User: The target is a UspA domain-containing protein from an Acidobacteriota bacterium.

Target sequence: MRNKQAGAPNSEVPSGSPHSPNKITADLQVAIPHRNPELTRAALRYVSSLANGLDLRLRLIDVHVVPYGVPLDEPTVNPKHLERCLKSLAQECPAQVSAEIVYARDWELGLRRALGPGSVVLIPIKRSWWRTSEKRLAAKLRRLGHQVIWVDC

Starting binder: MRRRRELIDFLVALASSAAERYLRQLPESGSEEAVRARRRSRVRVLEEPGRFVVELTDSPDGRDYTLVLVFTFDPNDPDTVRPVDIYLFRR

Structure prediction before any mutation:
């Protein structure tokens, strides 16, 4: 009988490799665009409930739009306040969370630049929101090779 | 099982992203545009009591790889499903 199943985890190796398989569990990442604390909390809870016991890195990305005429290195909002808010949210989650503040002229462009190629993006959305702009964002990210996961709040 | 399907979809997304990042670091990557047009995915689920395995075969840059995701759960409570390992195999 031809066995097409992956058997015991650490012993299953496809033919053609003389070495043990690469284990990549430590490089699992999810990007969460921050819009407001309520939505971010819901996204963090969703991931925590699904990935319990897995070593997962969560990237909380807050894109702050800086108007033209204001230098990108002189933002109008106090950076320490933004950092404090993001850090407080990150501490509510038992998973490894990194908080990133991005300054850009355009929110979507800032998010796209912050994402590495082939990112997994988790977008929390309220059930009363089936807004065309959110669907459009997801489509744009998918065309760029990212994967988008919705979280109903 | 709606929770199990959600977990599988979520972790397949994360694992494929991690595999693509790993493959991009290798010196012999082909052109992404040309290779991406030949991409193929196959998903198999192998289930045993208290354990199941999801196997995904993909070819994002013309080189085949297989991801093997291993999950465990209490057979008396399928909502206890959790991931335990992810392996990447290349030809």
């Amino acid at each position: 009988m031809r066995n097409k199943q992956a058997g015991a985890p650490n012993s299953e190796v496809p033919s053609g490799s003389p070495h043990s398989p690469n284990k990549i569990t430590a490089d699992l990442q999810v990007a969460i665009p921050h819009r407001n604390p309520e939505l971010t909390r819901a996204a963090l809870r969703y991931v925590s409930s699904l990935a319990n016991g897995l070593d997962l890195r969560l990237r909380l990305i807050d894109v702050h739009v800086v108007p033209y005429g204001v230098p990108l290195d002189e933002p109008t909002v106090n950076p320490k306040h933004l950092e404090r808010c993001l850090k407080s949210l990150a501490q509510e989650c038992p998973a490894q969370v990194s908080a990133e503040i991005v300054y850009a002229r355009d929110w979507e462009l800032g998010l796209r630049r912050a994402l590495g190629p082939g990112s997994v993006v988790l977008i929390p959305i309220k059930r009363s929101w089936w807004r065309t702009s959110e669907k459009r964002l997801a489509a744009k990210l998918r065309r760029l090779g990212h994967q988008v996961i919705w979280v109903d709040c | 099982m709606r929770r199990r399907r959600e977990l599988i979809d979520f972790l397949v997304a994360l694992a494929s992203s991690a595999a693509e990042r790993y493959l991009r670091q290798l010196p012999e990557s082909g052109s992404e545009e040309a290779v991406r047009a030949r991409r193929r995915s196959r998903v198999r689920v192998l289930e045993e009591p208290g354990r199941f395995v999801v196997e995904l075969t993909d070819s994002p840059d013309g080189r085949d790889y297989t991801l093997v995701l291993v999950f465990t759960f209490d057979p008396n409570d399928p909502d206890t499903v959790r991931p335990v390992d992810i392996y990447l195999f290349r030809r």

Expert: Every structure and binding outcome here comes from computation, not experiment.

User: Binder S16, in the first helix, hydrogen-bonds to target Q147. How should S16R rank against the start in predicted binding?

Expert: About level, so the start remains the template. The pose shifts and R16 finds no lasting partner, suggesting the serine's bond is dispensable.

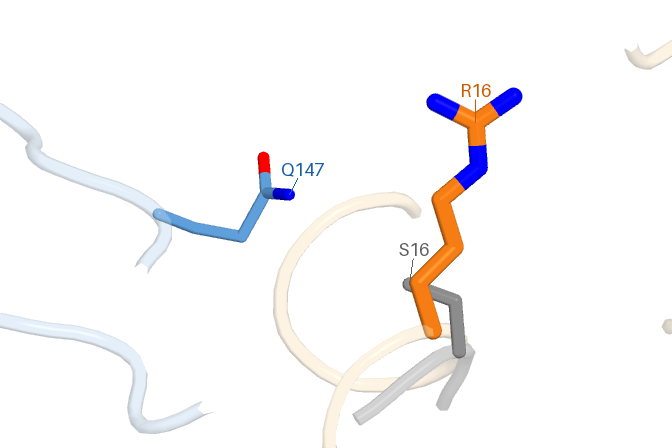
S16R beside target Q147, with the old side chain gray, the new one orange and target residues blue. Each close-up shows one of several predicted models, with close polar atoms joined by dashes; a bond that most other predictions lack is treated as absent in the text.

User: Binder L14 rests against target L28, V30, L56 and V120, while binder A18 meets target D27 and strand residue R44 grazes target Q5. Are L14Y, A18S and R44K together expected to increase affinity?

Expert: No, a large decrease is expected, and the template stays. No reliable pose emerges. Tyrosine may be too bulky and polar for leucine's hydrophobic site, but the replacements aren't separated.

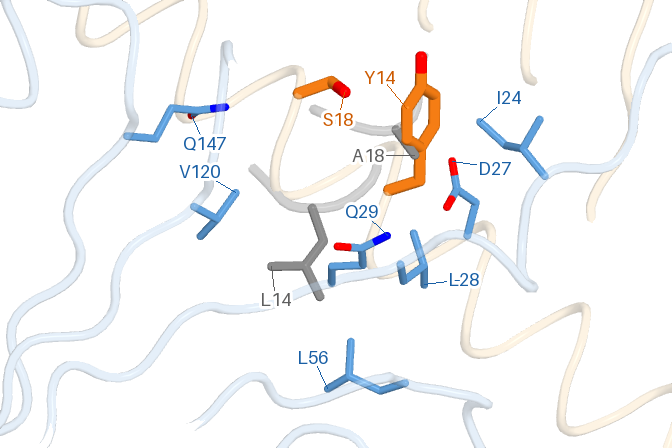
L14Y and A18S laid onto the template's pose, near target D27, L28, L56 and V120.

User: Binder F10 touches target V30, V47, L50, L56 and I149. Binder Y22 hydrogen-bonds to target N22, and binder I86 pairs its backbone with target I24 while touching I24, T25 and L28. Real talk, is F10L with Y22V and I86A bad news?

Expert: No, it's neutral news in the predictions, so none is kept. In a shifted pose, L10 retains only target L50, V22 brushes target I24, and A86 keeps the backbone bond. New helix contacts with target L50 and Q147 may compensate, or the replacements may offset one another.

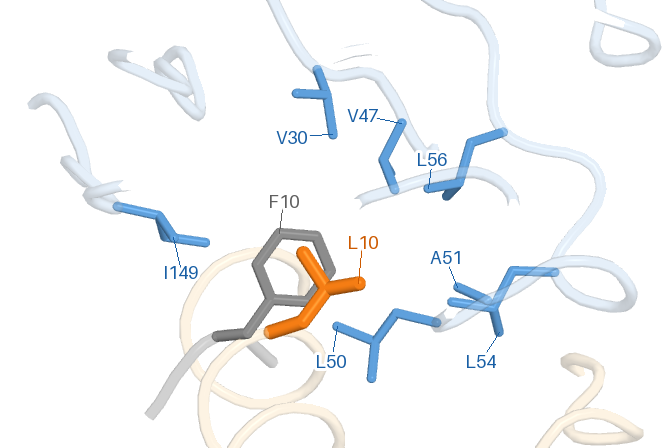
F10L among target V30, V47, L50, L56 and I149.

User: Binder A18 lies against target D27. Where should A18D rank?

Expert: Far below the template in predicted binding, so it is dropped. The model cannot place the binder confidently. In this template's geometry, the new carboxylate may sit too near the negative charge of D27.

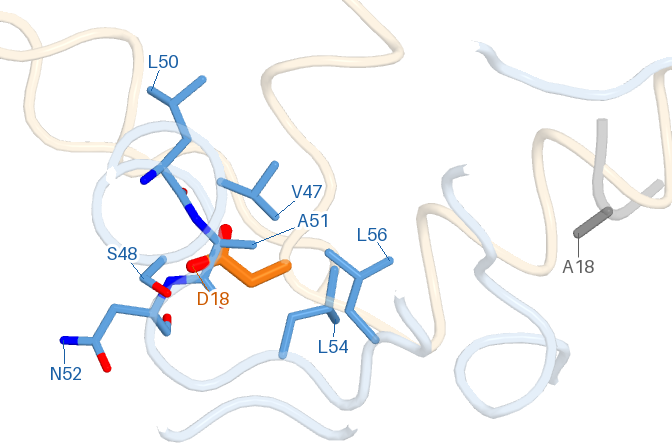
A18D laid onto the template's pose, with target V47, L50, L54 and L56 among the residues drawn.

User: Is A18P, at that same contact with target D27, expected to increase affinity?

Expert: No, a decrease is expected, and alanine stays. The pose is again uncertain. Proline lacks a backbone NH and probably disturbs the helix.

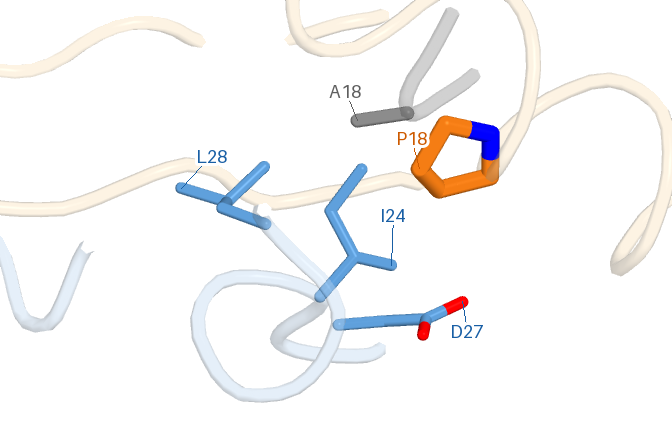
A18P near target I24, D27 and L28.

User: Binder A19 and E20 graze target I24 and G118 respectively, and binder L46 has no lasting target contact. Is A19P with E20I and L46D bad news?

Expert: Yes, predicted binding suffers badly, and the template stands. There is no dependable pose to inspect. A proline in the helix or a charge replacing a strand leucine could damage the binder's fold, though neither is isolated.

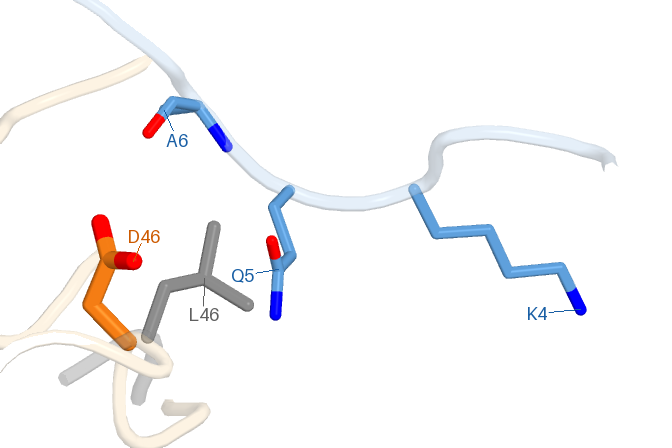
L46D laid onto the template's pose, near target K4, Q5 and A6.

User: Binder L69, in the third strand, and R91, at the tail, make no consistent target contact, while R90 brushes target S17. How should L69Y with R90A and R91N rank?

Expert: Above the template in predicted binding, and it becomes the new template. Y69 only grazes target L28, and A90 and N91 hold nothing steadily. The pose shifts, however: binder V81 gains backbone bonding to target N52 and binder I86 reaches target A26, while binder L11 and L14 lose some hydrophobic contacts. The new seating may explain the gain, but no single replacement can be credited.

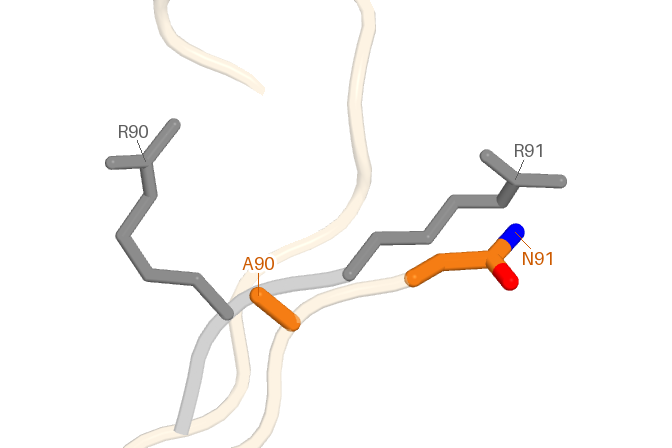
R90A and R91N, with the old binder laid onto the new pose and no target residue close enough to draw.

User: In this template, binder A18 only skims target D27 and L28. Is A18D expected to increase affinity here?

Expert: Yes, an increase is expected, and D18 joins the template. It nestles against target A26 and L28 and hydrogen-bonds to the backbone of D27, although binder R21 loses its salt bridge to D27. The same replacement fares very poorly on the starting binder, so the shifted pose probably lets aspartate reach the backbone without crowding the target's charge.

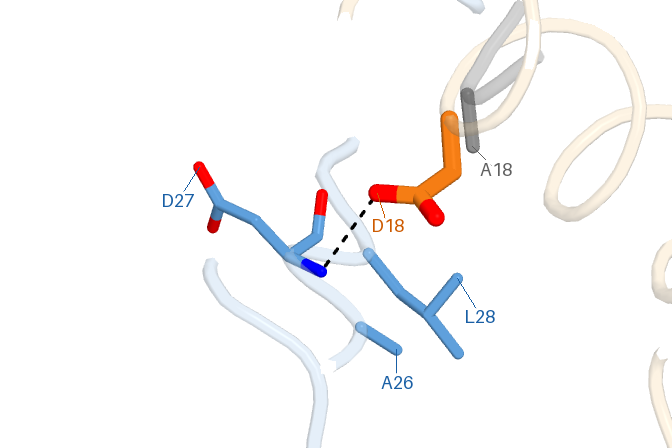
A18D beside target A26, D27 and L28.

User: Binder S16 now makes only faint contact with target Q147. Is S16R bad news?

Expert: No, the prediction is neutral, and serine stays. R16 lies against Q147, but that contact seems to add little, perhaps because the long side chain remains flexible.

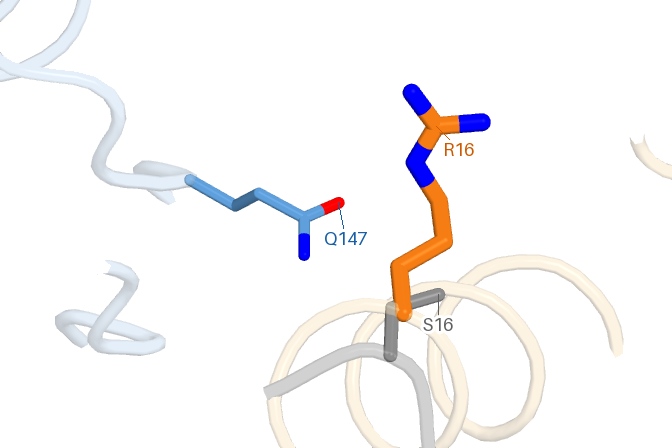
S16R next to target Q147.

User: Binder I86, in the fourth strand, shares backbone hydrogen bonding with target I24 and touches I24 and A26. How should I86A alone rank?

Expert: Above the template in predicted binding, so it is carried forward. A86 retains the backbone bond and the contact with I24. Binder Y69 now meets target A26, and binder V84 meets target L28. The smaller side chain plausibly lets its neighbours settle closer. The earlier neutral design containing I86A has a different template and other replacements, which could mask this benefit.

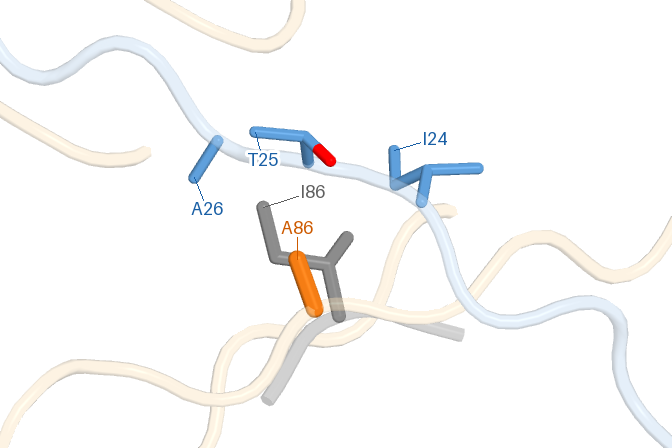
I86A beside target I24, T25 and A26.

User: Binder L11 brushes target L54, binder A13 bonds through its backbone to target Q147, and binder Y22 leans on target I24. Are L11F, A13R and Y22F together expected to increase affinity?

Expert: No, a decrease is expected, so the template is unchanged. F11 reaches target A51 and L56, R13 adds a hydrogen bond to Q147 and touches target I149, and F22 keeps I24. Yet binder F10, D18 and F71 lose contact with target A51, L28 and L54 respectively. The added bulk may unsettle the existing fit, though the responsible replacement is unclear.

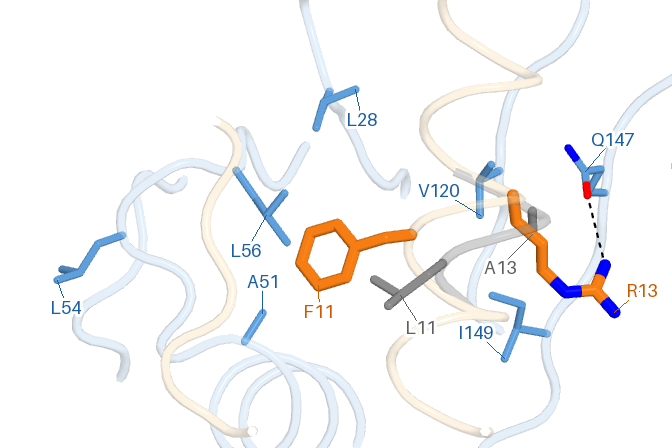
A13R and L11F near target A51, L56, Q147 and I149.

User: Binder R2, at the start of the helix, has no regular partner on the target. Is R2K bad news?

Expert: No, it's predicted to be neutral and isn't kept. K2 also stays clear of the target, as suits a swap that preserves charge outside the interface.

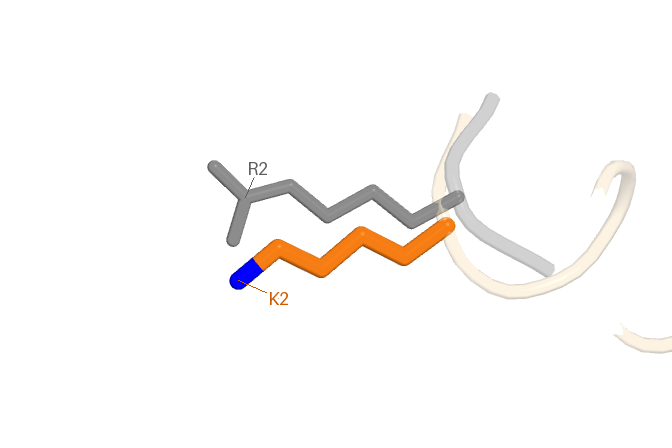
R2K, with no target residue close enough to draw.

User: Binder E6 hydrogen-bonds to target Y46 and rests against Y46 and L50. Where should E6D rank?

Expert: Level with the template in predicted binding, so glutamate stays. The shorter D6 touches L50 but loses Y46, suggesting that hydrogen bond contributes little.

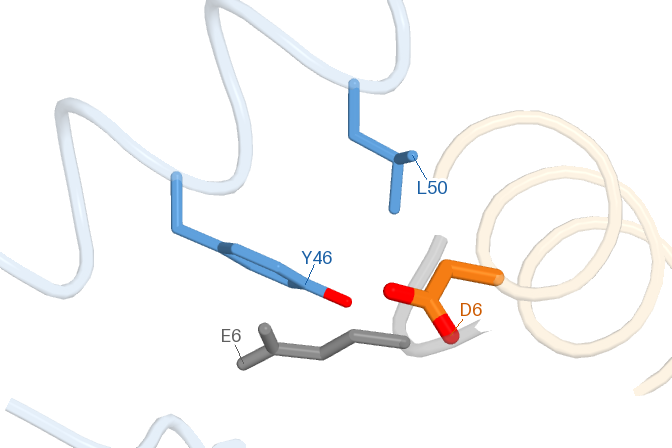
E6D beside target Y46 and L50.

User: Binder E6 has those same contacts, binder Y22 touches target I24, and binder F89 touches target P21. Is E6D with Y22V and F89Y expected to increase affinity?

Expert: No change is expected, and the template holds. D6 only skims target Y46 and L50, V22 keeps I24, and Y89 extends over target G16, S17, P18 and P21. Binder R21 trades its backbone partner from target D27 to T25. Gains and losses may balance, or these contacts may matter little.

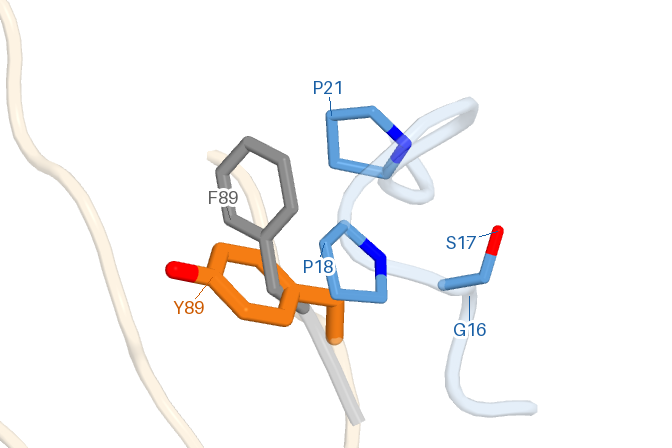
F89Y near target G16, S17, P18 and P21.

User: With A86 in the template, binder S16 still just grazes target Q147. Is S16R bad news now?

Expert: No, predicted binding is about the same, and serine remains. R16 hydrogen-bonds to Q147 this time. Whether it misses, touches or bonds to that residue, arginine brings no predicted gain.

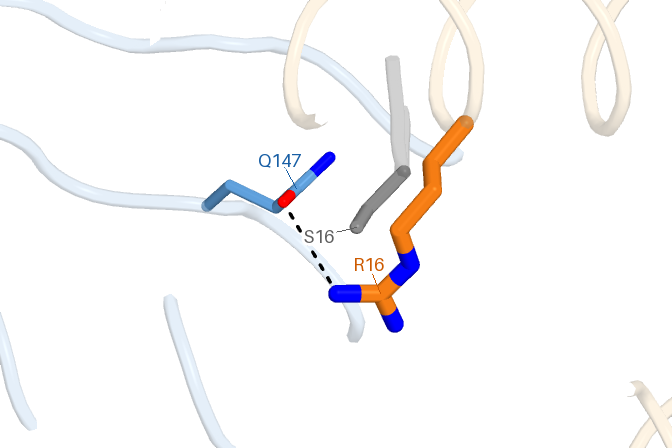
S16R with target Q147.

User: Binder F89 sits against target P21. How should F89Y rank on its own?

Expert: Level in predicted binding, so it is not adopted. Y89 adds target G16, S17 and P18, and binder A90 gains a backbone bond to G16. That stretch of target, rich in glycine, serine and proline, may be too mobile to reward extra contact.

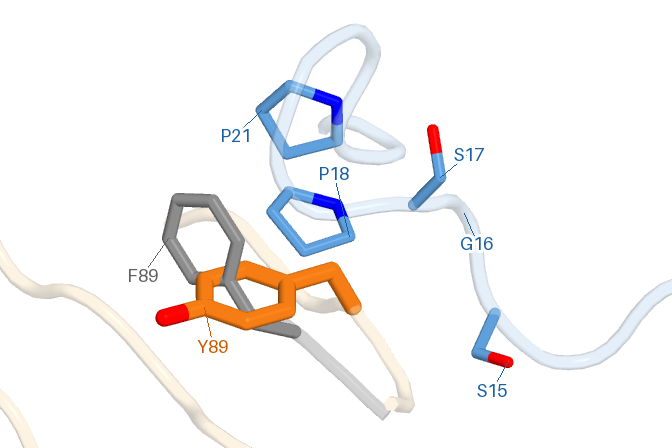
F89Y alongside target S15, G16, S17, P18 and P21.

User: Which design is best overall?

Expert: The template carrying A18D, L69Y, I86A, R90A and R91N. Its predicted binding is far better than the start's, and its modelled interface is confident.

Final sequence: MRRRRELIDFLVALASSDAERYLRQLPESGSEEAVRARRRSRVRVLEEPGRFVVELTDSPDGRDYTLVYVFTFDPNDPDTVRPVDAYLFAN

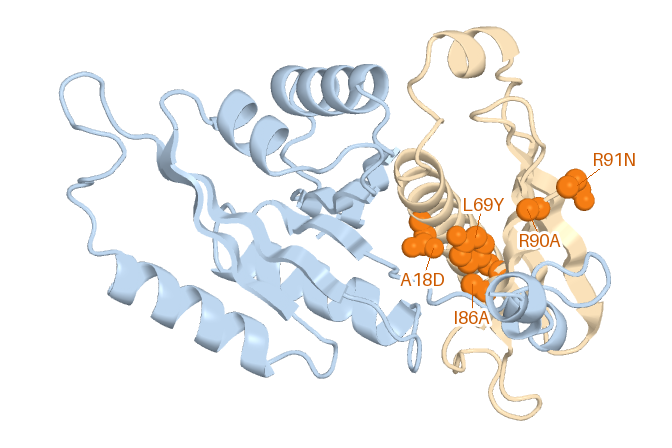
The whole final complex, with the target pale blue, the binder pale orange and side chains that differ from the start as orange spheres.

User: What does this target want from a binder?

Expert: The predictions favor a helix presenting hydrophobic side chains, with binder L7, F10 and L14 covering target L28, V30, L50, A51, L56, V120 and I149. Leucine at binder position 10 is tolerated in one combination. Further along, binder S17, D18 and R21 supply polar groups to the backbone of target G118 and D27, though aspartate is favored only after the pose shifts with L69Y, R90A and R91N.

Backbone pairing holds the other side: binder V81 with target N52 and L54, and binder A86 and L88 with target I24 and N22. A small side chain is favored at binder position 86, apparently leaving room for Y69 and V84. Binder positions 2, 6, 16 and 89 accept the alternatives tried without predicted benefit.

The predictions argue against proline within the helix and, less certainly because those replacements come in groups, against extra bulk at binder positions 11, 13 and 14 or a charge at 46. More contacts alone do not reliably improve predicted binding, and a replacement's value can reverse when the pose changes.